The target is the molybdopterin synthase sulfur carrier subunit from Eubacteriales.

Target sequence: MAMVRYHGRLAELTGCREESLEGTNVTRVLDQIKKRHGSEAARLAKRSHIIVDKRSAGAEKGFRTPVGTDSMVEFIPVCGGG

Starting antibody Fv, numbered sequentially along each chain: VH: QVQLVQSGAEVKKPGSSVKVSCKASGGSISKFNLSWVRQAPGQGLEWMGWIKPAPGTTNYAQKFQGRVIITADESSNTAYMELNSLKSEDTAVYYCAKFGPFGISGSDSSGIESSFIWGQGTMVTVSS VL: DIVLTQTPLSLPVSLGDQASISCRSSQSLLDSDGNNYLHWYLQKPGQSPKLLIYKASNRASGVPDRFSGSGSGTDFTLKISRVEAEDLGVYFCSQHYSFPPYTFGAGTKLELK

Structure prediction before any mutation:
């Protein structure tokens, strides 16, 4: 279980600021977001700035960036995020 | 624009349960989170929980965990809040409410999608 | 949970007065998107709450410009430049930054002297 934090409009769509989700990488975390919160939330999360343990997923392995059991994964909507 | 209409007032005995309905019109409940908030007489507002009717996810305030059940019926466009094991302290007006999301950031435009909508409230009185 | 502290709890006024209501949050409500997720409601007797100000300073549709909101982070203010009879009631601040739960101030009753 990793801690997931939602920023801006994404927190409004999910109805929570933080929650624990399963997932061994960013793709798996996004799958859990879709299952729990639906397609609109998952789509916005996928288009967001994604930070894993204070590092940009884009600067790592993108959607394949590993996520550990003590990781913090943050989704920060970009441009018109709110 | 979405409107929320609730079931009528109820008088209950301690130890019983109450189920309040909240019917939406002007929009599908599947498009937003629906919250339940209560207000004891002369008191402030207390959030109880929400439901996302699609995919059916719920979240309850810790205080009500184990006593509250929030459900939704998409075919009737209606949500329900059931509170079990009632006590006199549960005497309150119970509201259903939509809290966002905002359609346009920073705008006060509420034309197609109103950001914050409250039902009219349902008085529940718990007395011996 | 975020605690919102409103002051005053009761605000007696004469019509035409300026009124000012404070809401202090136990944590910053400023998000990375630059918005403060603090909202103000008015609840008139026998009615449900109605949104007045969203995201600290934005007036909701149909709210007169005599209502204004300000502040950032932990300290927020609602002002009414010239109180009218229709403005009487209880004012609540609410935070939508750290949820669940959504939390509310205890309310400020605006009433005639």
């Amino acid at each position: 279980m990793a801690m997931v934090r939602y920023h801006g409009r994404l927190a409004e769509l999910t109805g929570c600021r933080e929650e624990s989700l399963e997932g061994t990488n960013v793709t798996r975390v996004l799958d859990q977001i879709k299952k729990r919160h639906g397609s609109e939330a998952a789509r916005l999360a996928k288009r967001s700035h994604i930070i894993v343990d204070k590092r940009s997923a884009g600067a790592e392995k993108g959607f394949r960036t590993p996520v550990g059991t003590d990781s913090m994964v943050e989704f920060i909507p970009v441009c018109g995020g709110g | 624009q979405v409107q929320l209409v609730q079931s009528g007032a109820e008088v209950k005995k301690p130890g019983s349960s109450v189920k309040v309905s909240c019917k939406a019109s002007g929009g599908s409940i599947s498009k937003f989170n629906l919250s339940w908030v209560r207000q004891a007489p002369g008191q402030g507002l207390e959030w109880m929980g929400w439901i996302k009717p699609a995919p059916g996810t719920t979240n309850y305030a810790q205080k009500f965990q184990g006593r509250v059940i929030i459900t939704a019926d998409e075919s009737s466009n209606t949500a329900y809040m059931e509170l079990n094991s009632l006590k006199s302290e549960d005497t309150a007006v119970y509201y259903c409410a939509k809290f966002g999301p905002f359609g346009i950031s920073g705008s006060d435009s509420s034309g197609i999608e109103s950001s914050f909508i409250w039902g009219q409230g349902t008085m529940v009185t718990v007395s011996s | 949970d975020i605690v919102l502290t409103q002051t005053p709890l009761s605000l007696p006024v004469s019509l035409g007065d300026q009124a000012s209501i404070s809401c202090r949050s136990s944590q910053s409500l400023l998000d990375s998107d630059g918005n403060n997720y603090l909202h103000w409601y008015l609840q008139k007797p026998g009615q449900s709450p109605k949104l007045l100000i969203y995201k600290a300073s934005n007036r909701a549709s149909g709210v007169p410009d005599r209502f204004s909101g300000s502040g950032s982070g932990t300290d927020f203010t609602l002002k009414i430049s010239r109180v009218e009879a229709e403005d009487l009631g209880v004012y609540f601040c609410s935070q939508h930054y750290s949820f669940p739960p959504y939390t509310f101030g205890a309310g400020t009753k605006l009433e005639l002297k």

Every structure and binding outcome here is an in silico prediction, not a measurement.

## VL F99D

We begin in CDR-L3. The VL F99D mutant, modelled in complex with the target, is seemingly a far weaker binder than the starting design. The phenylalanine lies against target A11, G15 and C16, and its backbone hydrogen-bonds to the backbone of target R17. With aspartate, no reliable binding pose emerges. A small, charged group is probably a poor substitute for a ring covering that surface.

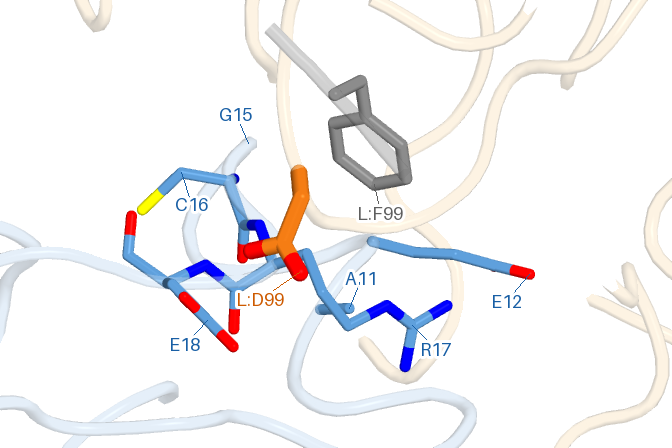
VL F99D laid onto the earlier pose, with the old side chain gray, the new one orange, and target A11, E12 and G15 to E18 blue. Each close-up shows one of several predicted models, with close polar atoms joined by dashes; a bond that most other predictions lack is treated as absent in the text.

## VL K55L

The binder with VL K55L, in CDR-L2, is a weaker predicted hit than the starting design. The lysine only grazes target E12, yet with leucine the complex cannot be placed with confidence. A positive charge near that glutamate may help even without close contact.

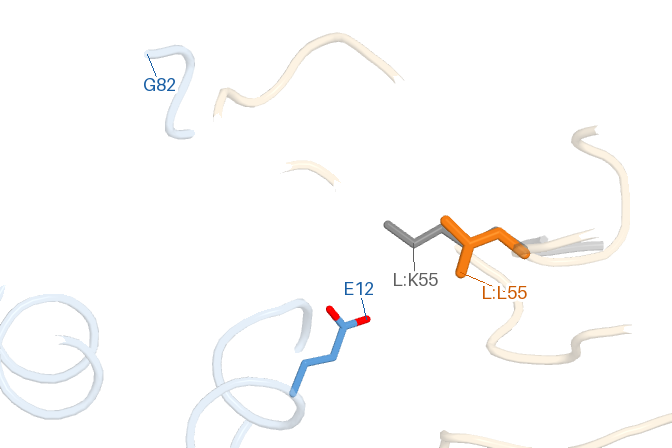
VL K55L with target E12 and G82.

## VL Y37R

Our calculations indicate that VL Y37R, in CDR-L1, strongly favors complex formation. The tyrosine merely brushes target G8, R9 and E12. Arginine settles against G8 and E12 and forms a salt bridge with the glutamate, which apparently outweighs the like charge of nearby target R17. Elsewhere, VH K52 gains packing against target T14, and VL S32 against target H7. This becomes the best design so far.

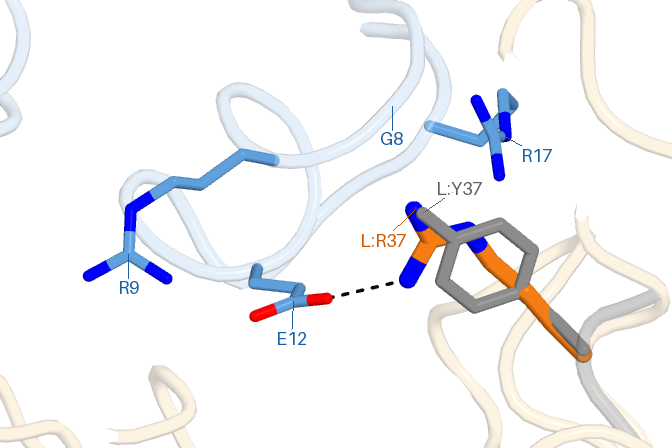
VL Y37R with target G8, R9, E12 and R17.

## VL R37G

For the VL R37G mutant, the interface is predicted to bind far worse. Glycine makes no lasting contact with the target, so the salt bridge goes, and VL S32 also loses its packing against target H7. VH P101 picks up contact with target E12, but that does not compensate. This suggests that arginine contributes something of its own, beyond removing the tyrosine ring, and we keep it.

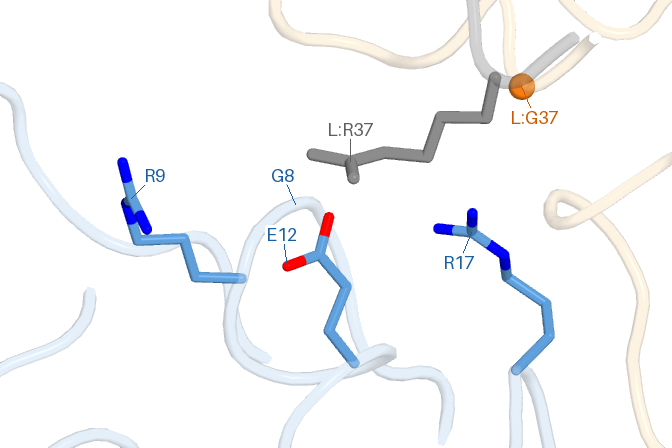
VL R37G with target G8, R9, E12 and R17.

## VL F99T

Back in CDR-L3, VL F99T is expected to lower affinity sharply. Threonine keeps the backbone hydrogen bond to target R17 and adds a bond to the backbone of target G15, while VL K55 gains a salt bridge with target E12. But the ring's packing against target A11, G15 and C16 disappears, as does that of VH W50 against G15. New polar contacts seem unable to replace that broad nonpolar cover.

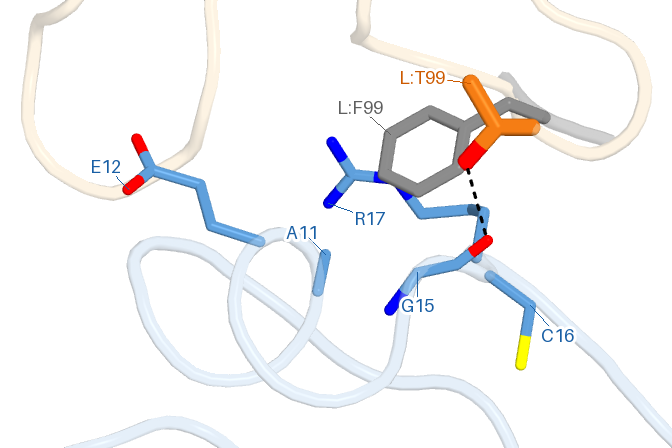
VL F99T with target A11, E12, G15, C16 and R17.

## VL S98Y

One position earlier, the computed affinity with VL S98Y trails that of the best design so far by a wide margin. The serine hardly reaches target R17, and the tyrosine mutant has no dependable pose. Losing so faint a contact explains little, but there may be no room here for a large ring.

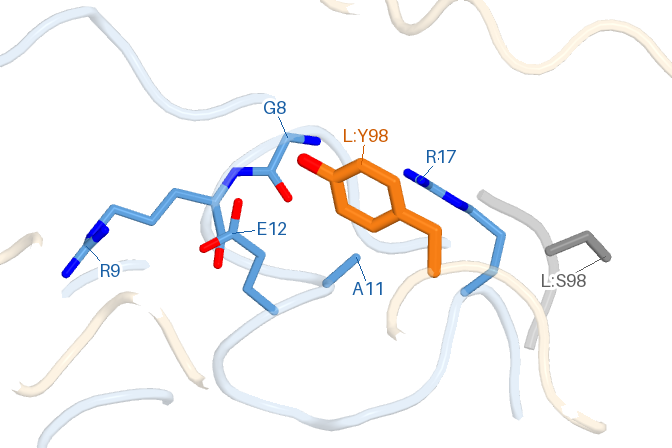
VL S98Y laid onto the earlier pose, with target G8, R9, A11, E12 and R17.

## VH T57E

Now we cross to CDR-H2. Modelled with the target, the VH T57E mutant appears to be a weaker binder. Threonine rests against target R36 and hydrogen-bonds to its backbone, whereas glutamate forms a salt bridge with it. Meanwhile, VH W50 loses its hydrogen bond to target G15, VH K52 its packing against target T14, and VH P55 its packing against target H37. The charge pair seems to come at the cost of the loop's overall fit.

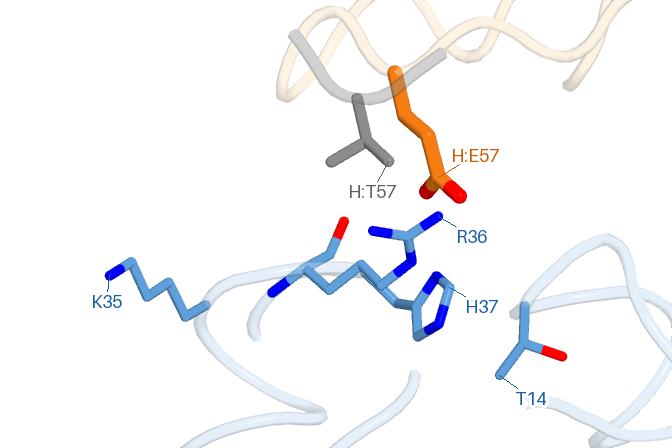
VH T57E with target T14, K35, R36 and H37.

## VH F102Y

With VH F102Y, in CDR-H3, we get a predicted hit comparable to the best design so far. Phenylalanine hydrogen-bonds through its backbone to target R9 and E12 and leans on E12, while tyrosine holds no steady contact. However, VH K31 gains a salt bridge with target E40, and VH P101 and VH I104 gain packing against target E12 and L13, respectively. The gains may offset the losses, and phenylalanine stays.

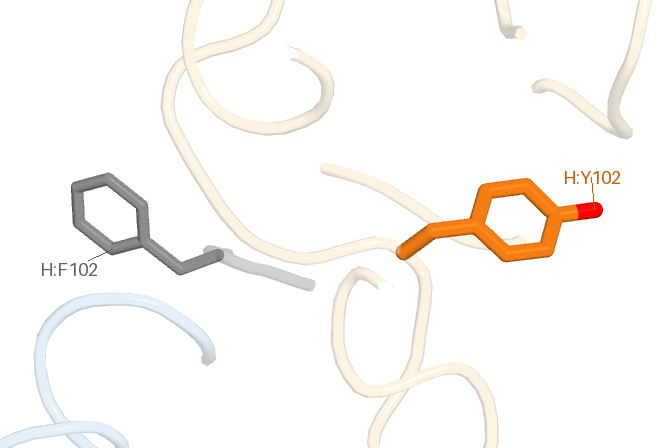
VH F102Y, with the old binder laid onto the new pose and no target residue close enough to draw.

## VH P55D

The calculations indicate that VH P55D, in CDR-H2, strongly disfavors complex formation. Proline nestles against target R36 and H37, but aspartate only skims R36. The hydrogen bonds from VH W50 and VH T57 to the target backbone vanish, along with the contact between VH K52 and target T14, although VH P101 gains packing against target E12. Proline plausibly provides both a nonpolar surface and a rigid turn that positions its neighbors.

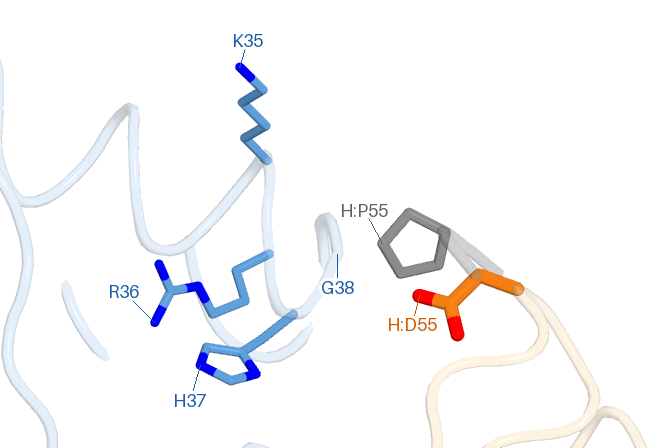
VH P55D with target K35, R36, H37 and G38.

## VH K52S

For VH K52S, in the same loop, the modelled interface binds far worse. Lysine hydrogen-bonds to the backbone of target L13 and lies along target T14 and H37. The serine mutant yields no convincing pose, and its side chain is probably too short to do either job.

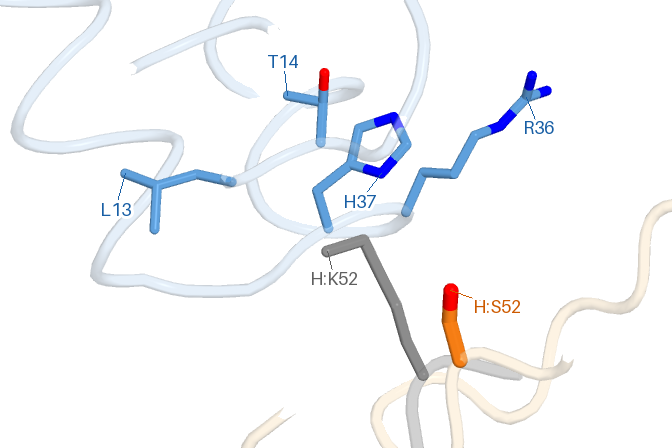
VH K52S with target L13, T14, R36 and H37.

## VH G103Q

VH G103Q, in CDR-H3, is expected to raise affinity for the target. Glycine and glutamine both make only glancing contact with target R9. VH P101 gains packing against target E12, but we have seen that in unfavorable mutants too, so the contacts do not explain the result. Perhaps replacing glycine steadies the loop. We carry this mutation forward with VL Y37R.

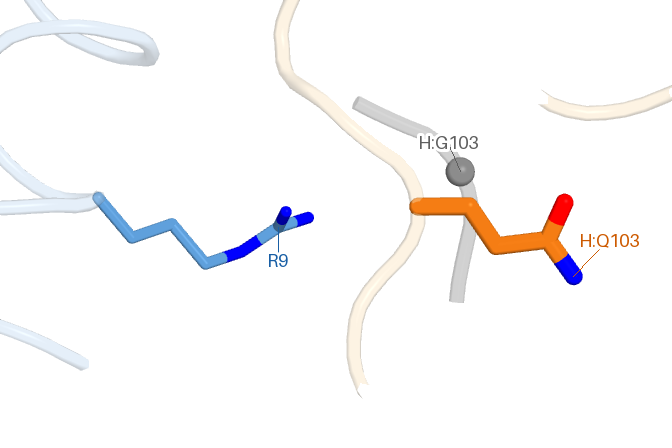
VH G103Q with target R9.

## VL S32G

The predicted affinity with VL S32G, in CDR-L1, falls short of that of the best design so far. Serine both hydrogen-bonds to target H7 and sits snugly against it, while glycine scarcely reaches it. VL D33 gains packing against target G8, apparently too little to make up for the lost side chain.

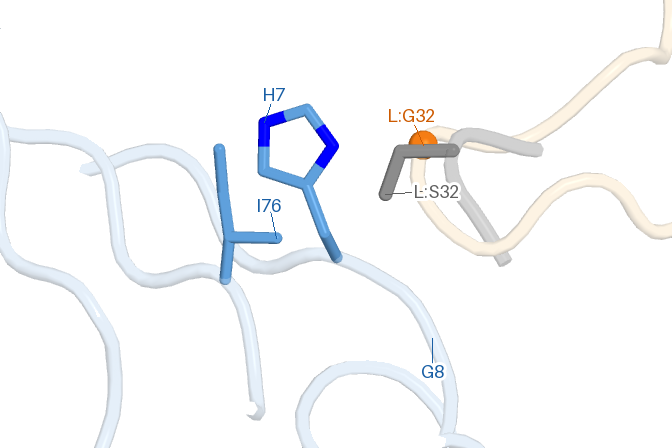
VL S32G with target H7, G8 and I76.

## VL F99Y

The VL F99Y mutant, modelled in complex with the target, seems about the same as a binder. Tyrosine preserves the packing against target A11, G15 and C16 and the backbone bond to target R17, and adds hydrogen bonds to the backbone of target A11 and E12. Those may only repay the cost of taking its hydroxyl out of water. Phenylalanine stays.

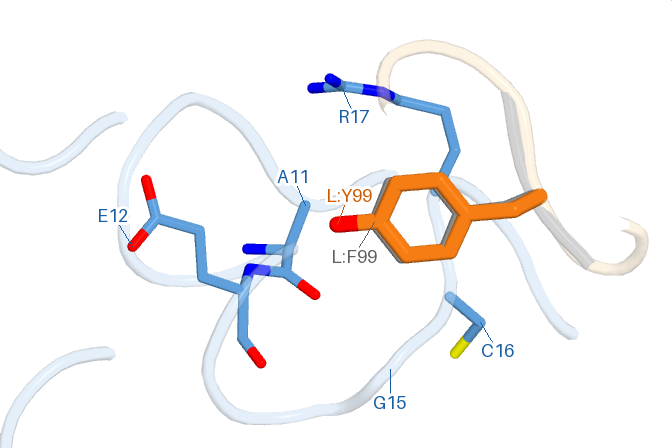
VL F99Y with target A11, E12, G15, C16 and R17.

## VH N59W

The binder with VH N59W, in CDR-H2, is a stronger predicted hit than the best design so far. Asparagine makes only marginal contact with target R36, whereas tryptophan lies against target C16 and E19. The large ring likely extends the packed patch around target C16, which VL F99 already touches. We carry this mutation forward too.

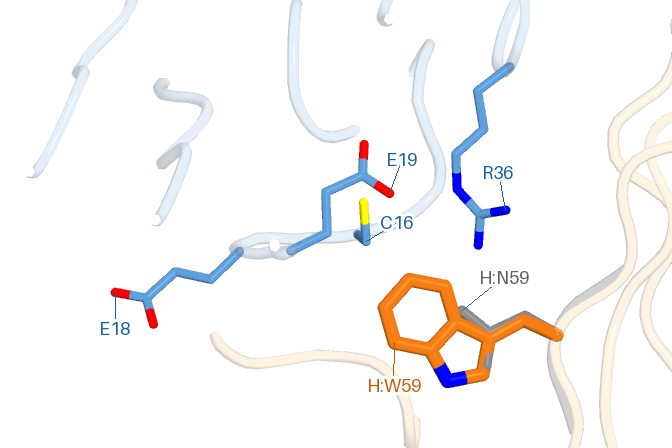
VH N59W with target C16, E18, E19 and R36.

## VL H96N

By our calculations, VL H96N, in CDR-L3, strongly disfavors complex formation. Histidine and asparagine alike only graze target R17, so the contacts offer no explanation. Histidine might instead support the loop's shape or the pairing of VH with VL.

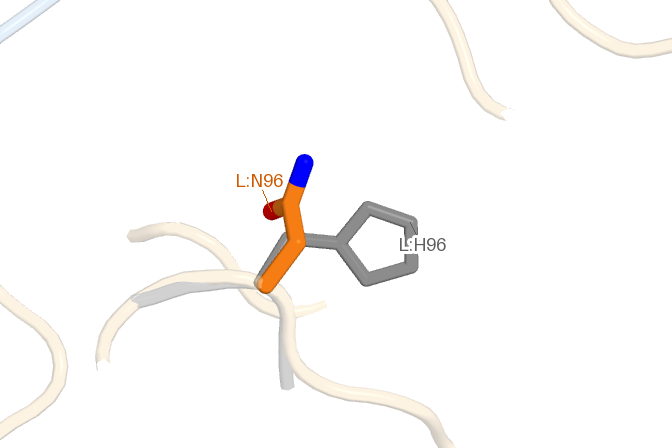
VL H96N, with no target residue close enough to draw.

## VL F99Y with VH W59 in place

For VL F99Y, now made in the design carrying VH W59, the interface is predicted to bind far worse. As before, tyrosine keeps phenylalanine's contacts and adds hydrogen bonds to the backbone of target A11 and E12. This time VH K52 loses its packing against target T14, which hardly explains so large a drop. Since VH W59 and VL F99 both touch target C16, the tryptophan may leave less freedom to accommodate a hydroxyl. A mutation that is neutral in one background can be costly in another.

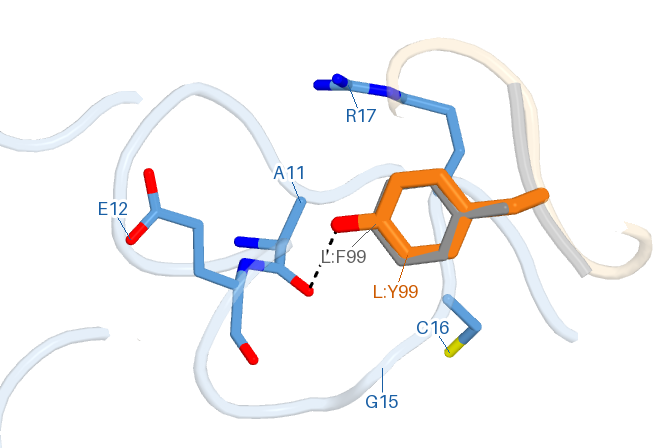
VL F99Y with target A11, E12, G15, C16 and R17.

## What the predictions favor

The best design overall is VL Y37R + VH G103Q + VH N59W. Its interface is modelled with confidence, and it is predicted to bind far better than the starting design.

Final sequence: VH: QVQLVQSGAEVKKPGSSVKVSCKASGGSISKFNLSWVRQAPGQGLEWMGWIKPAPGTTWYAQKFQGRVIITADESSNTAYMELNSLKSEDTAVYYCAKFGPFQISGSDSSGIESSFIWGQGTMVTVSS VL: DIVLTQTPLSLPVSLGDQASISCRSSQSLLDSDGNNRLHWYLQKPGQSPKLLIYKASNRASGVPDRFSGSGSGTDFTLKISRVEAEDLGVYFCSQHYSFPPYTFGAGTKLELK

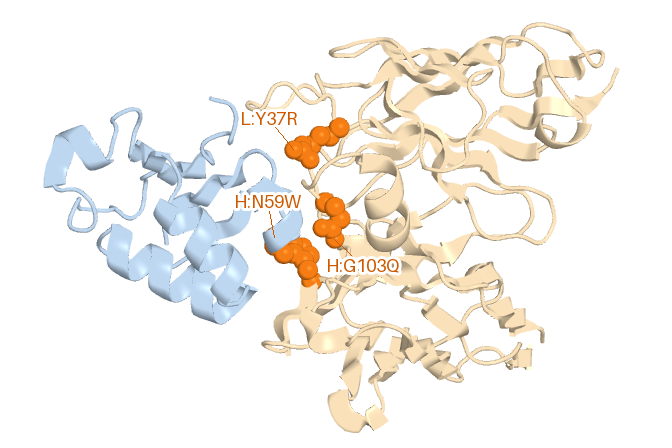
The whole final complex, with the target pale blue, the binder pale orange, and the side chains that differ from the start as orange spheres.

So what does this target want? The predictions favor aromatic cover over target A11, G15 and C16, supplied by VL F99, VH W50 and VH W59, with VL P100 alongside. They favor a positive side chain at VL 37 to pair with target E12, and a small hydrogen-bonding one at VL 32 for target H7. Target R17 is held by a salt bridge from VL D31 and by contacts from VL Y97, though neither position is tested here.

In CDR-H2, they favor a long lysine at VH 52 reaching the target backbone, with proline at VH 55 and threonine at VH 57 fitting the patch around target R36. In CDR-H3, VH P101, F102 and I104 cover target R9, E12 and L13, and glutamine is preferred to glycine at VH 103.

They argue against small polar or charged residues at VL 99, and against tyrosine there once VH W59 is present. They also disfavor acids at VH 55 and VH 57, despite the neighboring target arginine. Finally, faint contact does not make a position free to change: VL K55, H96 and S98 hardly meet the target, yet the mutation tried at each lowers predicted binding.